# Swapping side chains in a minibinder against a DUF4440 protein

The target is a DUF4440 domain-containing protein from Rhabditomorpha, possibly just one domain of it. Its site combines a helical stretch with a set of strands rich in aliphatic and aromatic side chains.

Target sequence: MKSSVLLNRGPKHQTRKSILKLQLIRMSLTNQEAQQKLEPFVNDYVEKLNSGDINYMNNFYHKESVMVEQGKSCLYGKEAIVESLRQMMTECGKTTMQISNSQYQGVGDFIHIETDFVFQTEKSGDLKGHYLQIWRKDGDGYTIYHDEYQMI

Starting minibinder, 80 residues: MERRIRAYRELKEAVKSGRYSDEELLEAAQRIMEEHGIEEPSEIFRAMSELGNEGLSAGEADRLSAILPMFILVEAARRQ

Backbone model:
Amino acid sequence: MKSSVLLNRGPKHQTRKSILKLQLIRMSLTNQEAQQKLEPFVNDYVEKLNSGDINYMNNFYHKESVMVEQGKSCLYGKEAIVESLRQMMTECGKTTMQISNSQYQGVGDFIHIETDFVFQTEKSGDLKGHYLQIWRKDGDGYTIYHDEYQMI
Amino acid sequence: MERRIRAYRELKEAVKSGRYSDEELLEAAQRIMEEHGIEEPSEIFRAMSELGNEGLSAGEADRLSAILPMFILVEAARRQ
């Protein structure tokens, strides 16, 4: 029951599940096809973040992208998002991100991913959460258009 | 007042009304964006970043947060 474990996260997750069910007929890719297309970019993101090359992280974001910390903040624009990542690394020290239990869905030029993550940090211990991202096709690749997370 | 600001405020009022199912709220978001000449959902997120969730309960803010990214996917599905 690999996908059902992640579906019981509360009202926000139930709302998204309801909406996605209504739209399932219009999926343009199987979930496996969506994963095959996007996973290399997700892996590169994690690899570059873990290398500490925060300036390079601009390249993963659409210029109009947003980052939402559930219940707390919303940042608009890739420059604000990357500055937020830099500030996190400054506060937490060296940080290594790991992801697991990723689920992919493709709709038109967009690929939606939900996944669990852990930040293993030098100064703040392990920080665990769940994120949702919507990546948008951009030339031969994809850039993040919407990035939303919740710490657990 | 900027178009994105007026649209975002109207969307907040729709959420606060409690009158809409999730599907109806997505349809309302479409109408509000059309009425204000907004073609990209990112303009609403820009307004949200500028104004925050002022006037919304935590539950209302969470619902708005859930609906807006799904609007991206619904619009993509419609265009295909």

At the outset, binder helix 3 lies against target V66, C74 and Y76, helix 4 covers target V107, F110, H112 and I134, and helix 2 reaches target T15, I19 and L22. All structures and effects here come from comparing computed complexes, and none is measured.

## R46M, D62S and L73W

Following these swaps, the predicted complex is less stable than the starting one. In helix 4, W73 trades leucine's contact with target I134 for G106 and F110, while S62 hydrogen-bonds to the target G71 backbone. Binder M46 still meets target Y76. The binder shifts, perhaps to accommodate the indole, and its D22 leaves target T15 and I19.

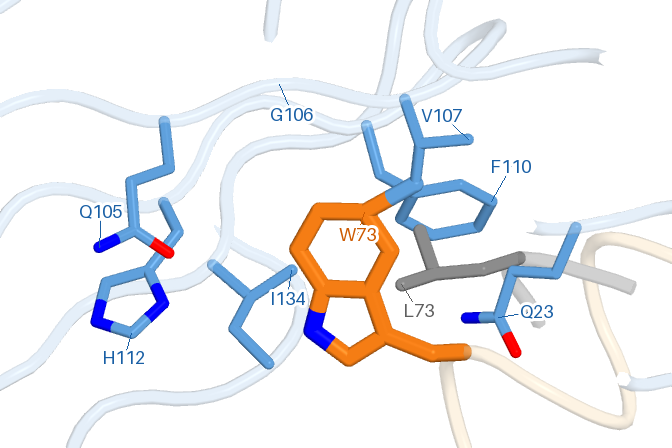
L73W near target V107, F110, H112 and I134, with the old side chain gray, the new one orange and target residues blue. Here and below, any dashes link polar atoms that lie close in one sampled model; only those that persist from model to model count as bonds in the text.

## E23L, R46W and S49E

Our model estimates that this trio greatly diminishes binding. It finds no reliable placement, so only the old contacts guide us: binder E23 against target L22, R46 against target Y76, and S49 hydrogen-bonded to the target C74 backbone. Two larger side chains on helix 3 may crowd that strand.

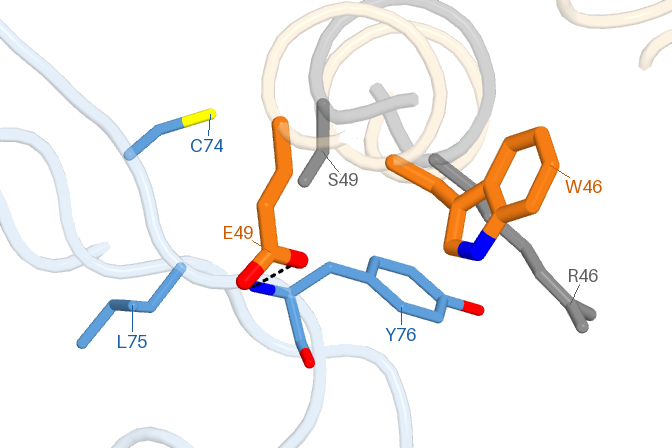
S49E and R46W beside target C74, L75 and Y76.

## S65V, I67H and L73S

The predicted effect of these helix 4 swaps on binding is strongly detrimental, and the docking becomes uncertain. Binder S65 and I67 only graze the target, whereas L73 rests on target V107, H112 and I134. A small polar serine would plausibly leave that patch poorly covered.

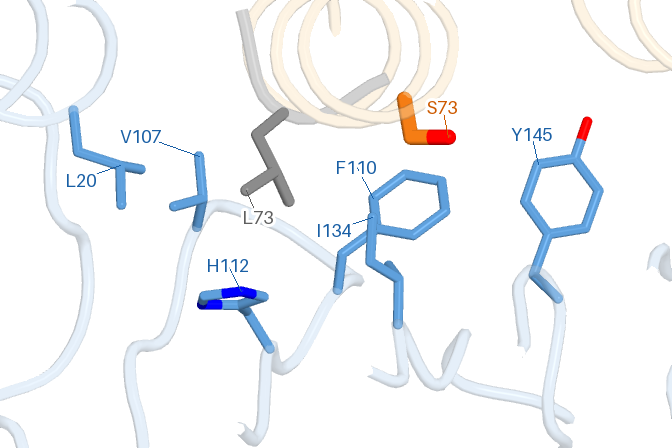
L73S, overlaid on the earlier pose, near target V107, H112 and I134.

## F45W, D62P and L73F

For binding to the target, this combination is predicted to be very damaging. Binder W45 adds target V68 and C74, and P62 touches target G71, but F73 loses target I134 as the binder moves. Both aromatics tried at 73 give up that contact, suggesting leucine fits better, though proline could also strain helix 4.

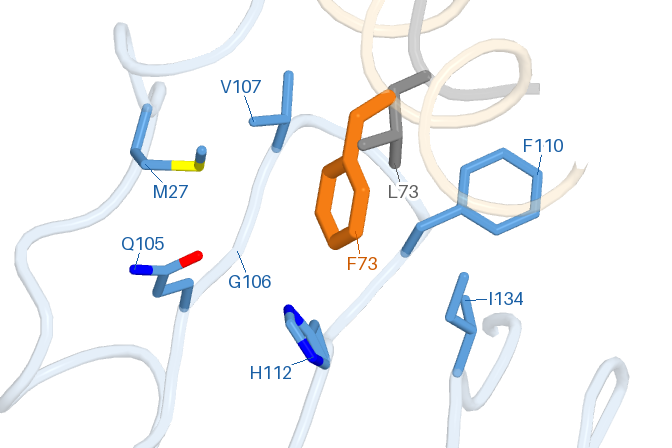
L73F among target G106, V107, H112 and I134.

## D22L, A66I and A76L

With these swaps in place, computed binding falls steeply and no dependable pose emerges. Leucine cannot make binder D22's hydrogen bond to target T15. Binder A66 sits against target K12, T15 and R16, and A76 against target V107 and F110, where larger branched groups may lack room.

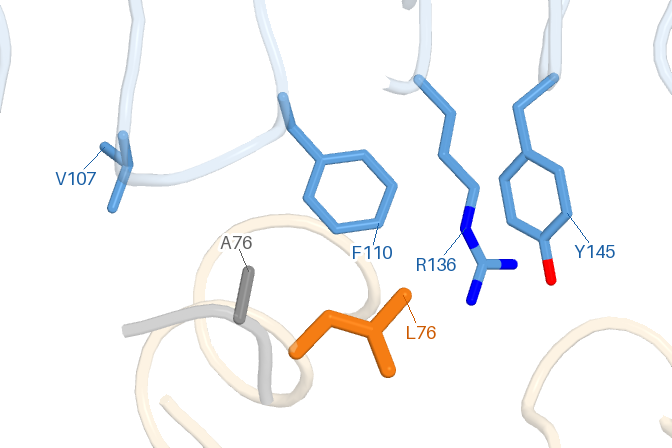
A76L beside target V107 and F110.

## D22Y and Q80E

In our computational screen, this pair is predicted to weaken binding greatly. Binder Y22 holds neither of aspartate's partners, target T15 and I19, while terminal E80 stays on target G108. Helix 4 also loses contacts with target R16 and Q23, suggesting a looser hold along that stretch.

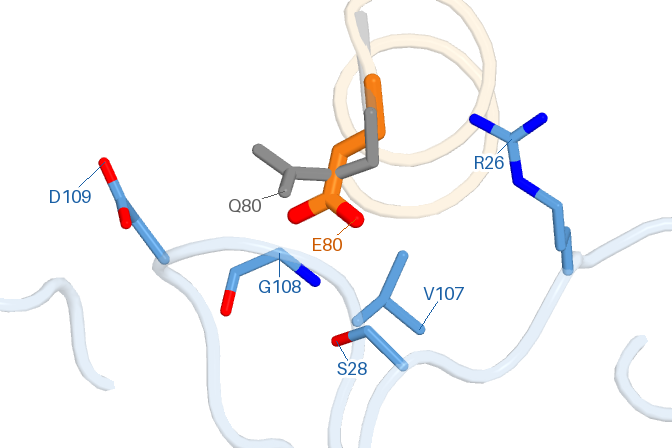
Q80E near target R26, G108 and D109.

## M1R, A66K and M70L

Following these swaps, the modelled complex is more stable, and all three carry forward as the running best. The binder repositions: K66 lies against target Q70, whereas alanine met K12, T15 and R16. Binder L70 gives up methionine's contacts with target R16, I19 and L20, and R1 has no lasting partner.

Binder S49 gains target Y76 and binder P69 gains target E148, so the benefit may lie in the new seating. Binder D22 again leaves target T15 and I19, which shows those contacts are dispensable.

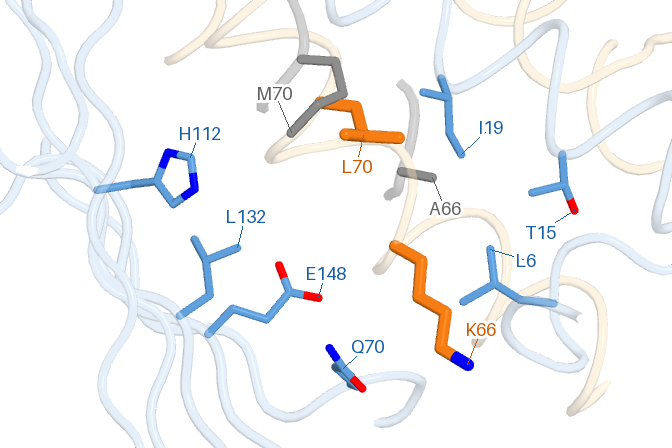
A66K and M70L with target T15, I19, Q70 and E148.

## A61F and K66R

Our model estimates that this pair sharply diminishes binding relative to the new running best. In helix 4, F61 extends alanine's contact with target G71 to V68, K72 and S73. However, the pose moves, R66 finds no stable partner, and binder S65 loses target Q70 and G71. Those losses may outweigh the ring's added packing.

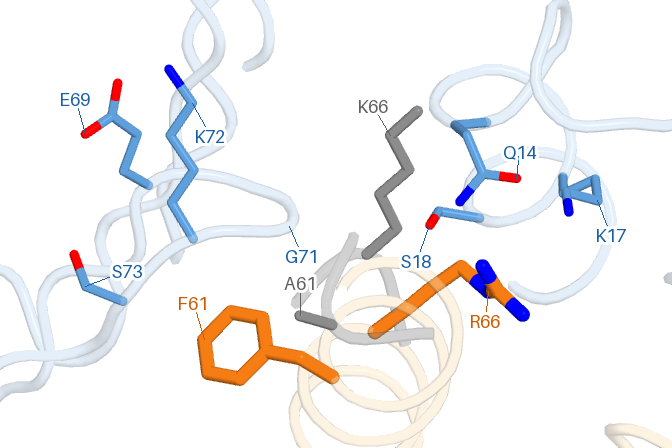
A61F and K66R with target K17, G71, K72 and S73.

## E27A, N53G and K66R

The computed effect on binding is severely detrimental, with no trustworthy pose. Binder E27 only brushes target K21, but N53 hydrogen-bonds to the target G71 backbone and K66 rests on target Q70. Glycine removes the amide and may loosen the binder's loop, though the recurring K66R is also suspect.

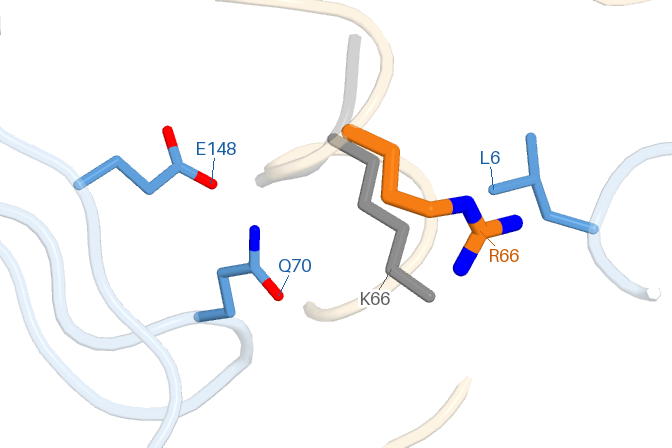
K66R, overlaid on the earlier pose, near target Q70 and E148.

## R46M, K66I and V74M

For predicted binding, these swaps are highly detrimental. Binder M46 keeps target Y76, and position 74, previously unengaged, reaches target I25. Binder I66 loses target Q70 and merely skims E148 as the pose changes. Isoleucine may lack the reach this arrangement needs.

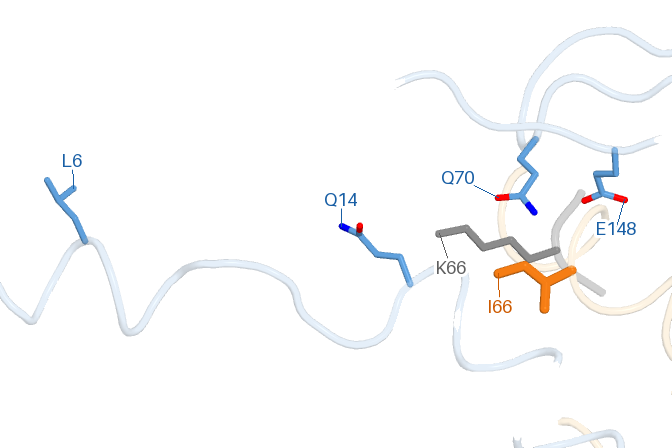
K66I near target Q70 and E148.

## E13R, K66R and Q80R

With these arginines in place, expected binding drops a long way. Binder position 13, in helix 1, remains outside the interface, R80 moves from target G108 to M27, and R66 loses target Q70. The displaced binder also gives up its N53 bond to target G71 and its L73 contact with target V107. Keeping a positive charge at 66 evidently does not guarantee the pose.

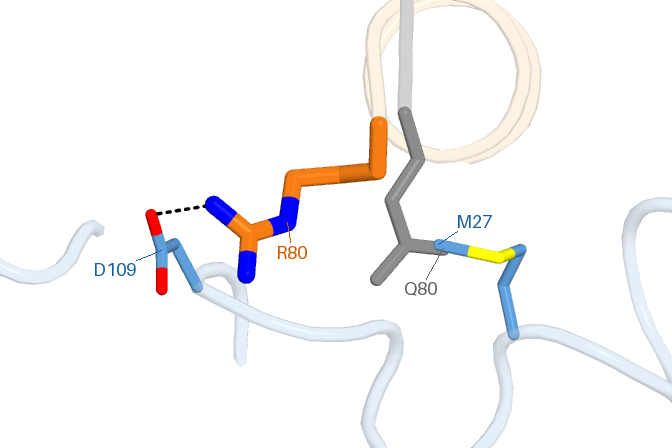
Q80R near target M27 and D109, with the old binder overlaid on the new pose.

## R46M and R63K

Our screen predicts that this pair weakens binding severely, leaving the docking unresolved. Binder R63 has no persistent target contact, while R46 lies on target Y76. Arginine may suit that ring better than methionine does, but M46 retains the contact in other variants, so the contacts do not explain the size of the loss.

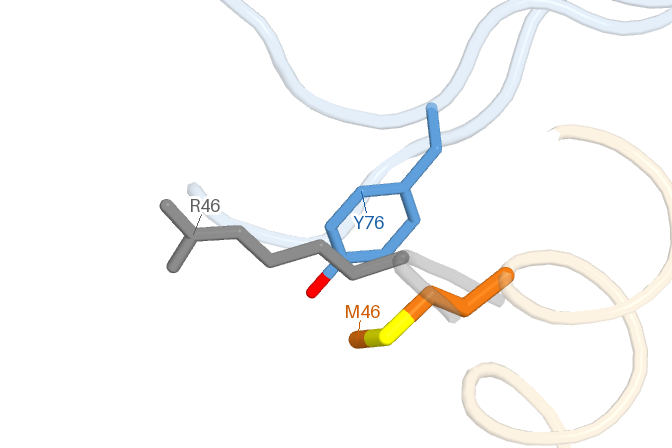
R46M beside target Y76.

## E40D and L68K

Following these swaps at two marginal contacts, the predicted complex is far less stable. Binder D40 and K68 both hydrogen-bond to target Y145, but the pose shifts and binder F45 loses target H146. Binder D40 now sits near target E64, and binder D62 near target E148. Repulsion between these acids may offset the new bonds.

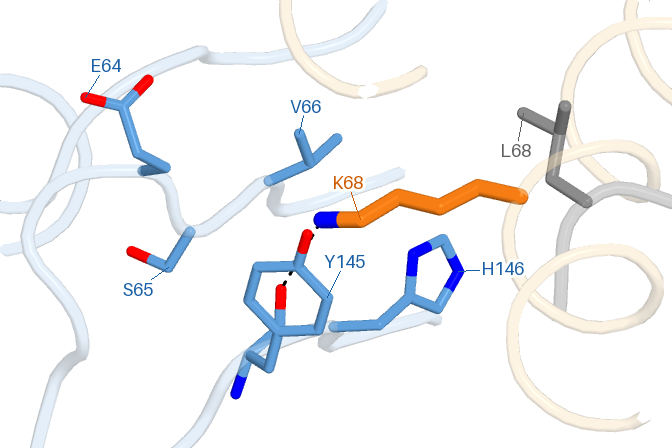
L68K near target E64, Y145 and H146.

## E23S, M48V and A61K

Our model estimates much weaker binding for this variant and cannot place it convincingly. Binder E23 is peripheral, near target K17 and K21. Valine at 48 may fall short of target C74, which methionine reaches, and lysine at 61 puts a charge where alanine meets target G71.

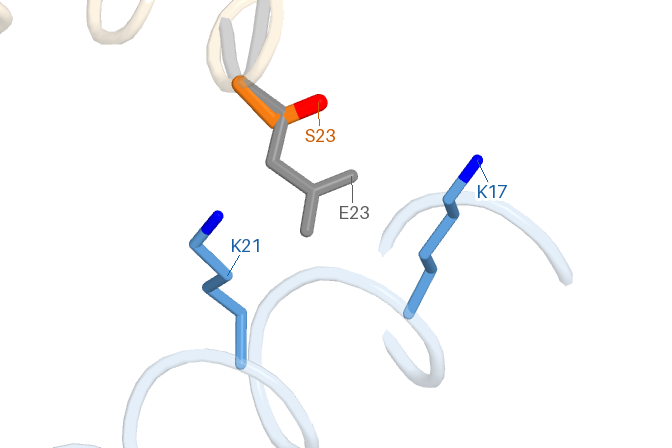
E23S, overlaid on the earlier pose, near target K17 and K21.

## E23Q, F45Y and S65P

The effect on modelled binding is again heavily detrimental, with no clear pose. Binder S65 contacts target Q70 and hydrogen-bonds to the G71 backbone; proline cannot donate that bond and may distort helix 4. Tyrosine adds a hydroxyl where binder F45 meets target V66 and H146. The peripheral E23Q seems a less likely cause.

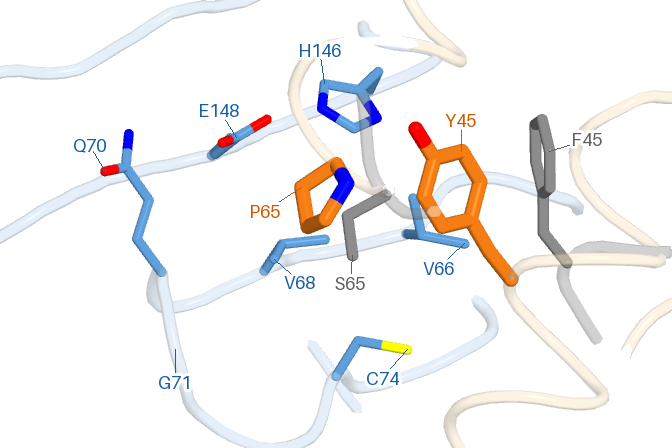
F45Y and S65P with target V66, Q70, G71 and H146.

## R46M, D62Y and I72Y

For binding, this set is predicted to be very harmful, and its placement is unreliable. Binder I72 nestles among target F110, I134, Y145 and H146, where tyrosine may be too large. The variant also alters the contact with target Y76 and adds bulk near target Q70 and G71, so the cause stays open.

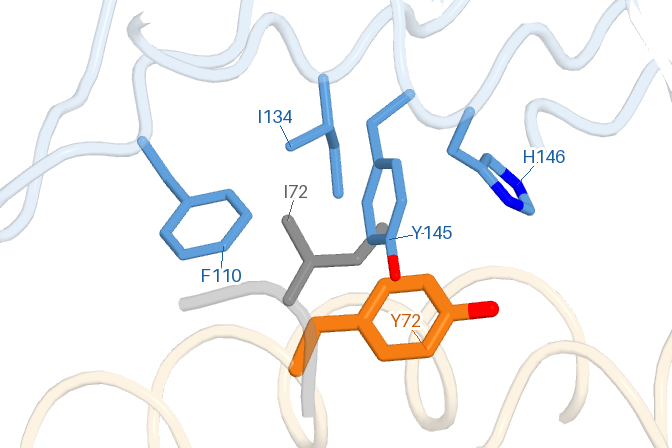
I72Y among target F110, I134, Y145 and H146.

## A61F and P69A

With these swaps in place, predicted binding rises, and both join the running best. Binder F61 again spreads from target G71 across V68, K72 and S73. Binder A69 keeps target H146 and exchanges proline's other partners, L132 and E148, for L20. Helix 2 engages too, with D22 forming a salt bridge to target K21 and E23 meeting target L24, although binder M48 loses target C74.

Removing a mid-helix proline may let helix 4 settle better. A61F fares badly alongside K66R, so its packing alone does not ensure a gain, and neither swap is tested singly.

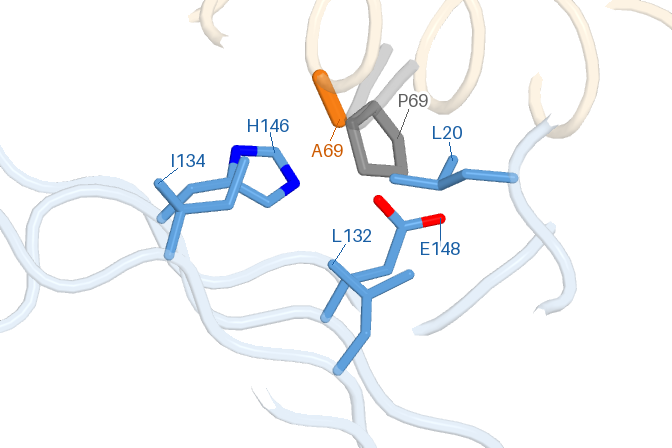
P69A among target L20, L132, H146 and E148.

## K66Q and V74I

In our screen, this pair is predicted to leave binding about unchanged, and it is not kept. In the running best, K66 now lies on target I19 and L20, and V74 on target I25. Both replacements preserve those contacts, suggesting that position 66 here contributes packing more than charge.

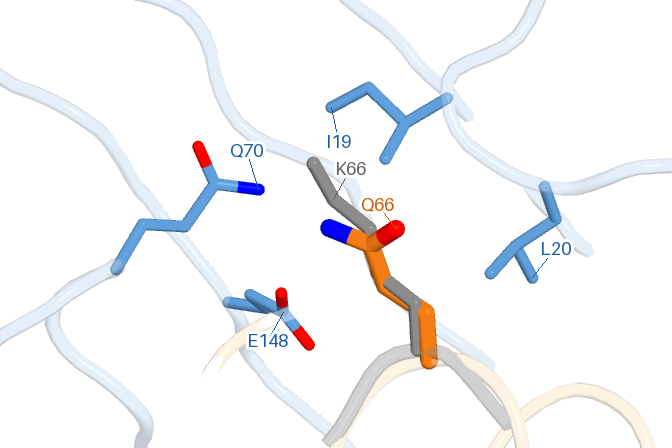
K66Q beside target I19 and L20.

## P41Y, K66F and A69Y

Following these swaps, the modelled complex is about equally stable, so the running best stands. Binder Y41 hydrogen-bonds to target Y145 and H146, where proline hardly made contact. Binder Y69 leaves target L20 and bonds to H112 and the Q133 backbone, while binder F66 covers target T15, R16 and I19. These gains may be cancelled by losing the salt bridge to target K21 and the hydrogen bond to target C74.

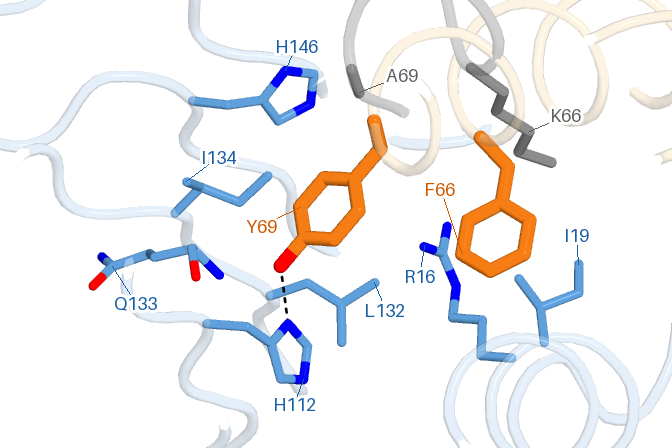
A69Y and K66F with target R16, I19, H112 and Q133.

## The resulting design and what the target asks for

The best design overall carries M1R, A61F, A66K, P69A and M70L. It is predicted to bind far better than the start, with a confidently modelled interface.

Final sequence: RERRIRAYRELKEAVKSGRYSDEELLEAAQRIMEEHGIEEPSEIFRAMSELGNEGLSAGEFDRLSKILALFILVEAARRQ

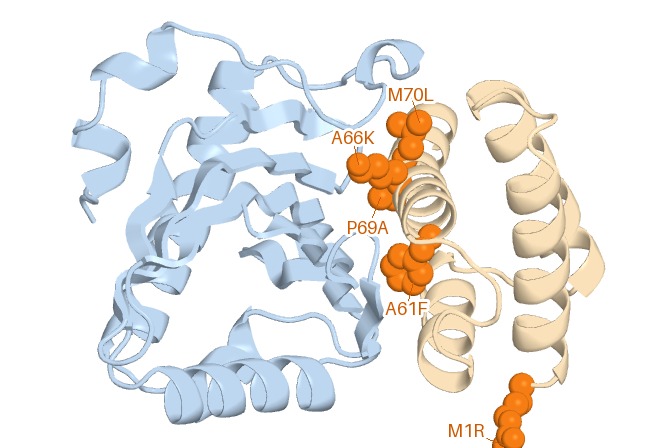
The final complex, with the target pale blue, the binder pale orange and side chains that differ from the start as orange spheres.

Because every variant combines swaps, preferences at single positions are inferences. The predictions favor an aliphatic face on binder helix 4, with I72, L73 and A76 over the target's V107, F110 and I134 patch, and L70 and V74 on target I25. They favor phenylalanine at 61, against target V68 and G71 to S73, together with alanine at 69. Lysine serves at binder position 66, where the final pose also appears to tolerate glutamine or phenylalanine.

On binder helix 3, they favor keeping F45 on target V66, V68 and H146, R46 on target Y76, and a small hydrogen-bonding S49 at target C74. Polar side chains complete the interface: binder D22 pairs with target K21, binder N53 with the target K72 backbone, and binder S65 with target E148.

The predictions disfavor combinations that put aromatics at binder 72 or 73, serine at 73, proline at 62 or 65, arginine at 66, or a replacement for R46. Added contacts are best judged against those they displace, since several variants gain local packing yet lose predicted binding as the whole binder moves.